Nanobody substitutions against an Alteromonadaceae protein

The target was the twin-arginine translocation pathway signal protein from Alteromonadaceae.

Target sequence: MERRALLKLIATATGAGLVCSPAMAVWEEQAPLTTVAQSGLSDATVALITELCETVLPRTDTPGAKDAGLPTFFIGMMREGYTAEQQKLMEAGFADVDARAKNQYGKLFVSLNNKQKTELASALDTEALAFNNGESTGWDGSDYEGLPHYFTLYKQLMIFGFFTSKVGGTQVLRHVDIPGDYRDIEYKKGDKAWMTVWPL

Starting nanobody, numbered sequentially along its chain: EVQLVESGGGLVQPGGSLRLSCAASGFVIGVYPMHWVRQAPGKGLEWIGRINRLDNTQYAPSLKSLVTISRDNSKNTLYLQMNSLRAEDTATYYCVRDTYTAELTRSYHWGQGTTVTVSS

Computed backbone of the complex, before any changes:
């Protein structure tokens, strides 16, 4: 998959307009150096991330997130590719997933069945799309811009990691000529949101 | 179900200080912008300030030297610290969650309020 096609897939899958991740801004394929053990995340949080990845990119007749090693990539890249403020938001989001799971089903996310996991993730994705398309403005009309909903951050990192992995990206041309790609890309309505996340 | 429950109101003397709390359930308070709003008896709503998802705060200009908004994600609680209280600070105080619905409409979820009375 060409890098431009991957960027378009990510924007389509996560909603028009806003895609924000410093990890994706470098345009380089790198395996993160931070291991799960070095991440400082609890075993419970690692398990949550693992099940969330598989919920978003499930195994079917084709490989899923676990088959691609996506949870390990996600954790490492979260530590290396995001600002401290963005990591704080992403970690609050993990707790929020479990708060929602407890509120709606009386269980932690990892203890939900697959239907419940999908329902919760779909509801979160719908909320995230609405948040990203609306303005997260203050009462006085002011806004803090620049970051999508935490679930959008997750989906973007998951899709990026999955389709750049060996398993997910067997058809993706990872040796993209980056200078040629920038010169050949035509701006369309909505492409600014892509470039805000990716070129920065 | 999303719930916001304010507490810490009561009677306070002029010049005093008070910290209000807003306990959230059904979501983590750090993932959305949060506001404090008050309504004095017989008056309209007055915006006090907000804290965004990155802990940046903004306050009404008339209150900004008198109030501080903070939150503790580990306790899932939003705070309003008020200092140098005056009789005009007598009001019901609300915390408000700011987001959008799936129908792409702005959504404010309100707490029940806690009443502060500033009186000798």
């Amino acid at each position: 998959m060409e890098r431009r096609a991957l960027l378009k897939l990510i924007a389509t899958a996560t909603g028009a307009g806003l895609v924000c991740s410093p990890a994706m801004a470098v345009w380089e394929e790198q395996a993160p150096l931070t291991t799960v053990a070095q991440s400082g995340l609890s075993d419970a949080t690692v398990a949550l991330i693992t099940e969330l990845c598989e919920t978003v990119l499930p195994r079917t007749d084709t490989p899923g997130a676990k088959d691609a090693g996506l949870p390990t990539f996600f954790i490492g890249m979260m530590r290396e590719g995001y600002t401290a403020e963005q990591q704080k938001l992403m970690e609050a989001g993990f707790a929020d997933v479990d708060a929602r799971a407890k509120n709606q089903y009386g269980k932690l996310f990892v203890s939900l069945n697959n239907k419940q996991k999908t329902e919760l993730a779909s509801a979160l994705d719908t909320e995230a799309l609405a948040f990203n398309n609306g303005e997260s403005t203050g009462w006085d009309g002011s806004d803090y811009e620049g970051l999508p909903h935490y679930f959008t951050l997750y989906k973007q990192l998951m899709i990026f990691g999955f389709f750049t992995s060996k398993v997910g990206g067997t058809q993706v041309l990872r040796h993209v000529d980056i200078p040629g790609d920038y010169r050949d890309i035509e701006y369309k309505k909505g492409d600014k949101a892509w470039m805000t996340v990716w070129p920065l | 179900e999303v719930q916001l429950v304010e507490s810490g109101g009561g009677l306070v003397q002029p010049g005093g200080s008070l910290r209000l709390s807003c306990a959230a359930s059904g979501f983590v308070i750090g993932v959305y912008p949060m506001h404090w709003v008050r309504q004095a008896p017989g008056k309209g709503l007055e915006w006090i300030g907000r804290i965004n998802r990155l802990d940046n705060t903004q306050y009404a200009p008339s209150l900004k030297s008198l109030v501080t908004i903070s939150r503790d994600n580990s306790k899932n609680t939003l705070y309003l610290q008020m200092n140098s209280l005056r009789a005009e600070d007598t009001a019901t105080y609300y915390c408000v969650r700011d987001t959008y619905t799936a129908e792409l409409t702005r959504s404010y979820h309100w707490g029940q309020g806690t009443t502060v009375t500033v009186s000798s």

Every structure and binding outcome here came from computation, not experiment.

In step 1, G26E in CDR1 gave a poorer predicted binder than the starting design, which remained the baseline. G26 had grazed target A99, R100 and N103, and the variant could not be placed reliably. Glutamate may have crowded this helix or restricted a turn that glycine allowed.

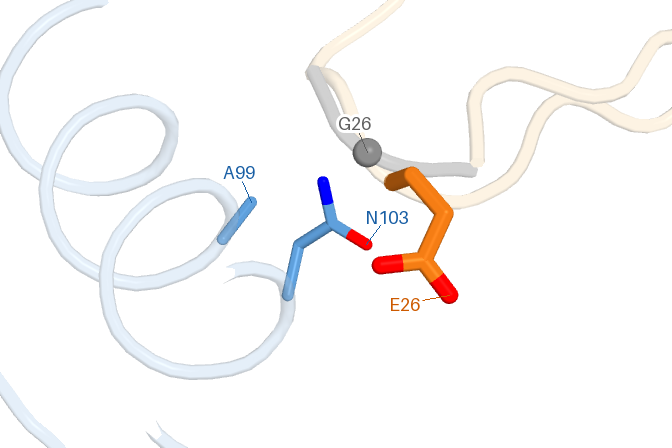
G26E near target A99 and N103, with the old side chain gray, the new one orange and target residues blue. The close-ups each come from a single predicted structure, whose polar contacts are dashed; the text goes by what most predictions agree on, which may be fewer bonds.

Step 2, V31I+H35A+L54V, also produced a poorer predicted binder. In CDR1, V31 had rested against target A92, D96 and Y150, and H35 against target G138 and W139. L54 in CDR2 had met target E85 and L147. Resizing these side chains may have spoiled the fit, but no dependable pose emerged and no single substitution could be blamed.

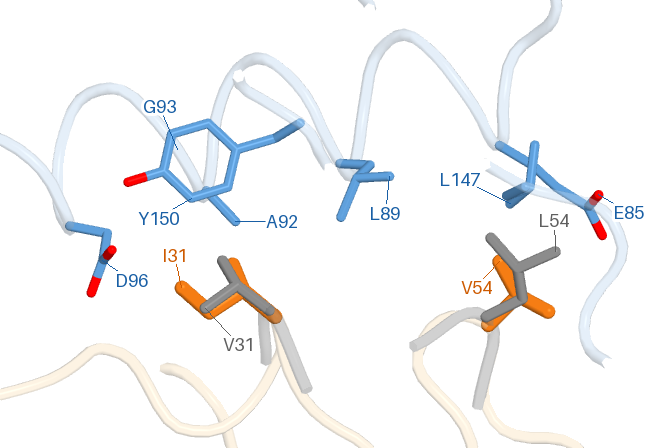
V31I and L54V among target E85, L89, A92, D96, L147 and Y150.

Step 3 combined V28W+N52V+T101I, one substitution in each CDR, and was a far poorer predicted binder. V28 had nestled against target A95 and D96, while N52 had lacked a consistent partner and T101 had only brushed target A130. Tryptophan may have been too bulky, though the accompanying changes and an uncertain pose left that unproven.

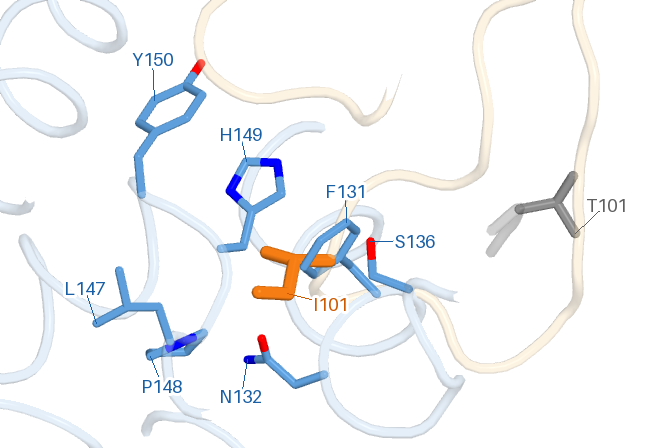
T101I overlaid on the earlier pose, with target F131, N132, S136 and L147 to Y150.

With D55Y in CDR2, step 4 yielded a comparable predicted binder and was not kept. The salt bridge to target K88 disappeared, and tyrosine found no lasting partner. Elsewhere, binder P33 gained packing with target D143 and binder R106 lost packing with target T137. The salt bridge seemed dispensable, as exposed ones often are.

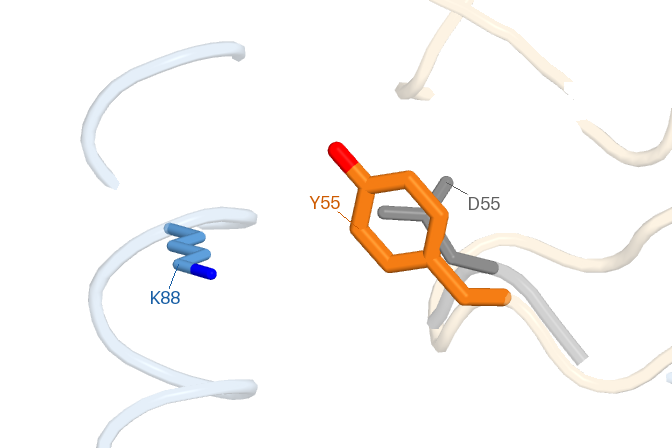
D55Y beside target K88.

Step 5, F27I in CDR1, left predicted binding about the same and the baseline unchanged. Both residues only skimmed target D96 and A99, suggesting that another hydrophobic side chain could stand in for the ring.

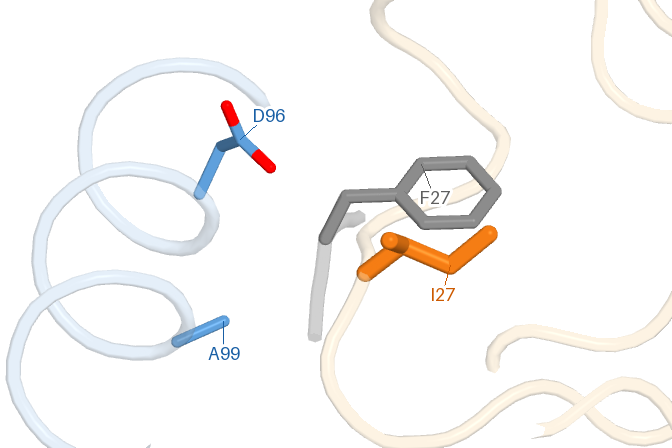
F27I near target D96 and A99.

In step 6, Q58K in CDR2 made a better predicted binder and became the baseline. Glutamine had hydrogen-bonded to target S142, whereas lysine lay against target D140 and bonded to its backbone. Binder P33 and R50 gained packing with target D143 and D140, respectively, while binder Y100 and R106 lost it with target E135 and T137. A long, positive side chain plausibly suited this acidic loop.

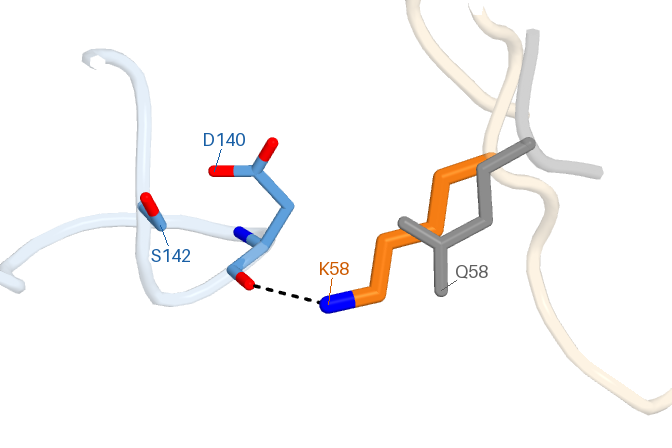
Q58K with target D140 and S142.

Step 7 introduced G30L in CDR1, giving a better predicted binder that was carried forward. Glycine had scarcely reached target L89, but leucine packed against target K88, L89 and A92, probably burying more nonpolar surface on the helix. Binder R53 also gained packing with target L147, although binder Y32 lost its hydrogen bond to target H149.

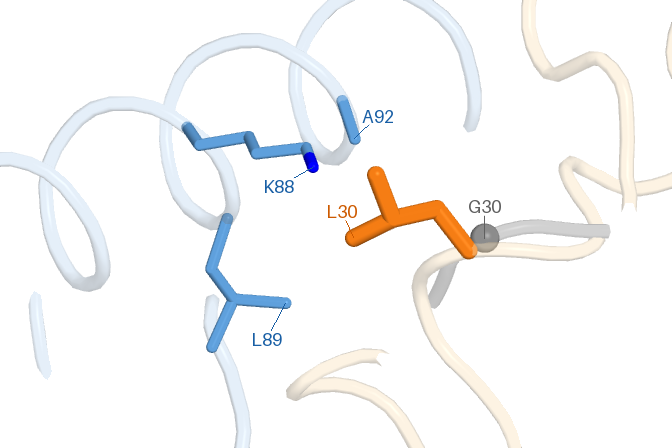
G30L beside target K88, L89 and A92.

N56V in CDR2, at step 8, was an equivalent predicted binder and was set aside. A faint contact with target E145 vanished, and binder Y100 gained packing with target F131. Position 56 appeared to contribute little.

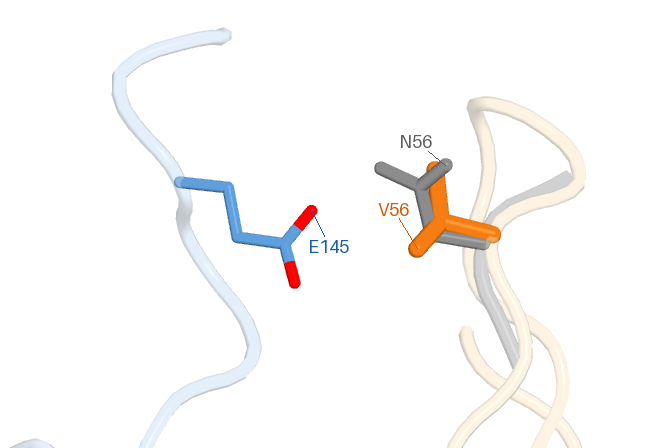
N56V near target E145.

Step 9, Y32S in CDR1, resulted in a poorer predicted binder. Tyrosine had hydrogen-bonded to target R100 and E127 and packed against the latter. Serine kept a hydroxyl but made no stable contact, presumably because it was too short. Binder V31 also lost packing with target L89, while binder Y100 gained it with target F131.

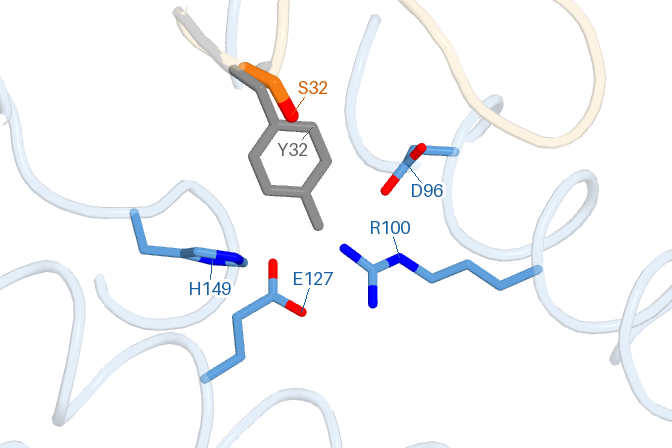
Y32S among target D96, R100, E127 and H149.

At step 10, L30E+R53Q+L104D was a far poorer predicted binder. In CDR1, E30 formed a salt bridge with target K88 but let go of L89. In CDR2, R53 had packed against target F131 and L147 and hydrogen-bonded to the backbone of L147 and P148, whereas glutamine only rested on target L89. In CDR3, D104 kept little of leucine's contact with target A130. The new salt bridge apparently could not offset these losses, whose separate costs were unknown.

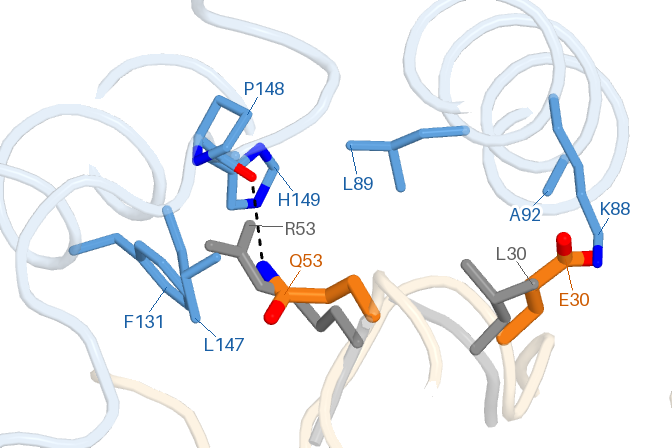
R53Q and L30E with target K88, L89, A92, F131, L147 and P148.

Step 11, V28T in CDR1, gave a poorer predicted binder. Threonine kept the backbone hydrogen bond to target D96 and added bonding to that residue's backbone, but lost packing with target A95. Because the two side chains are similar in size, the likely cost was trading a methyl for a hydroxyl, which is harder to take out of water.

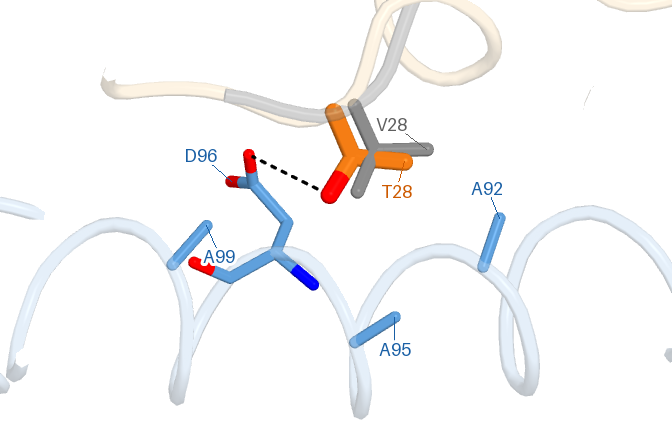
V28T beside target A92, A95, D96 and A99.

R50N in CDR2 made a similar predicted binder in step 12 and was not retained. A salt bridge to target D143 gave way to a hydrogen bond with target D140, perhaps an even exchange within the same loop.

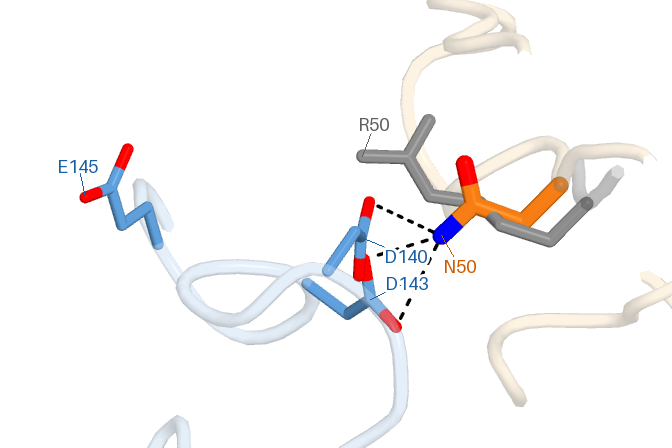
R50N near target D140, D143 and E145.

Step 13, F27E in CDR1, produced a far poorer predicted binder. It had no trustworthy pose, and phenylalanine's marginal contacts with target D96 and A99 did not explain the drop. Since isoleucine had been tolerated, a hydrophobic residue here may have supported the shape of CDR1. Repulsion from target D96 was another possibility.

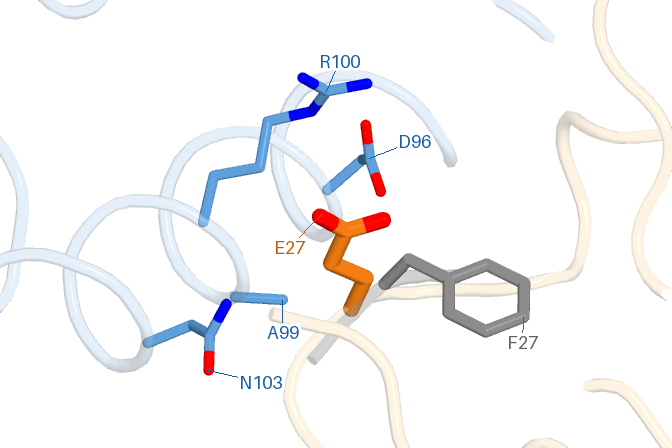
F27E overlaid on the earlier pose, with target D96, A99, R100 and N103.

In step 14, Y100W in CDR3 left predicted binding essentially level, so tyrosine stayed. It had packed against target A130 and G134, and tryptophan extended that footprint to F131, E135 and S136. Wider contact alone brought no predicted benefit.

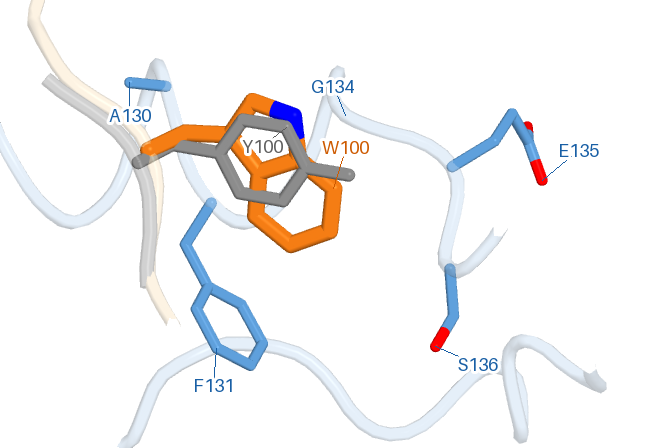
Y100W with target A130, F131, G134, E135 and S136.

Step 15, Y32L+K58I+T105P, gave a far better predicted binder and became the baseline. In CDR1, L32 exchanged tyrosine's hydrogen bonds for packing against target F131. In CDR2, I58 lost lysine's contact with target D140, and CDR3 position 105 had no steady partner before or after. Binder Y100 shifted from target G134 to F131, and binder L104 lost packing with target A130. Leucine may have supplied nonpolar contact that serine could not, and proline may have stiffened CDR3, but none of these substitutions was tested alone.

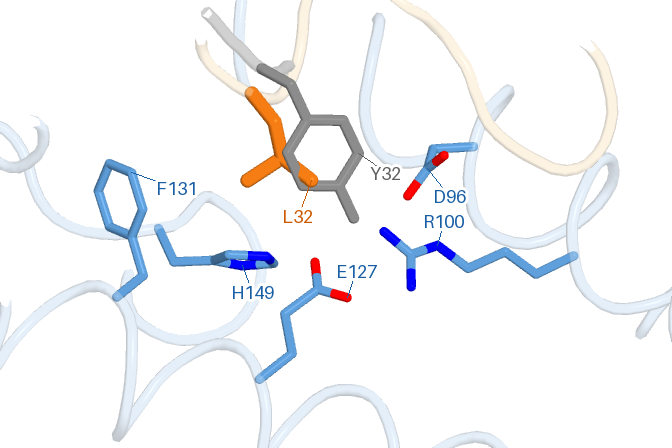
Y32L among target D96, R100, E127, F131 and H149.

The best design overall carried G30L+Y32L+Q58I+T105P and was a far better predicted binder than the start.

Its sequence: EVQLVESGGGLVQPGGSLRLSCAASGFVILVLPMHWVRQAPGKGLEWIGRINRLDNTIYAPSLKSLVTISRDNSKNTLYLQMNSLRAEDTATYYCVRDTYTAELPRSYHWGQGTTVTVSS

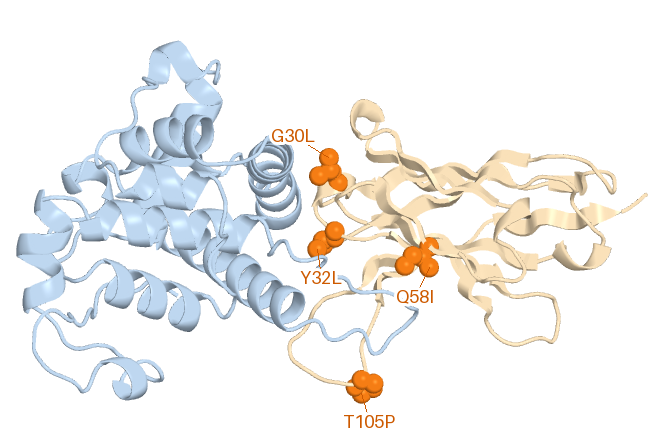
The final complex, with the target pale blue, the binder pale orange and side chains that differ from the start as orange spheres.

Against this target, the predictions favored medium-sized hydrophobic side chains in CDR1: V28, L30 and V31 along the target helix from K88 to D96, with phenylalanine or isoleucine at binder position 27. In the best design, binder L32, P33, R53 and Y100 gathered around target F131, and the long R53 side chain reached the backbone of target L147 and P148. Binder V37, L45, W47, Y108 and W110 offered a nonpolar and aromatic surface to target W139, although these positions were never varied.

Binder positions 50, 55, 56 and 100 tolerated the replacements tried. Lysine helped at 58 but was not essential, and isoleucine there was supported only together with L32 and P105. The predictions argued against glutamate at 26 or 27, threonine at 28 and serine at 32, and against combinations that gave up established packing for new charges.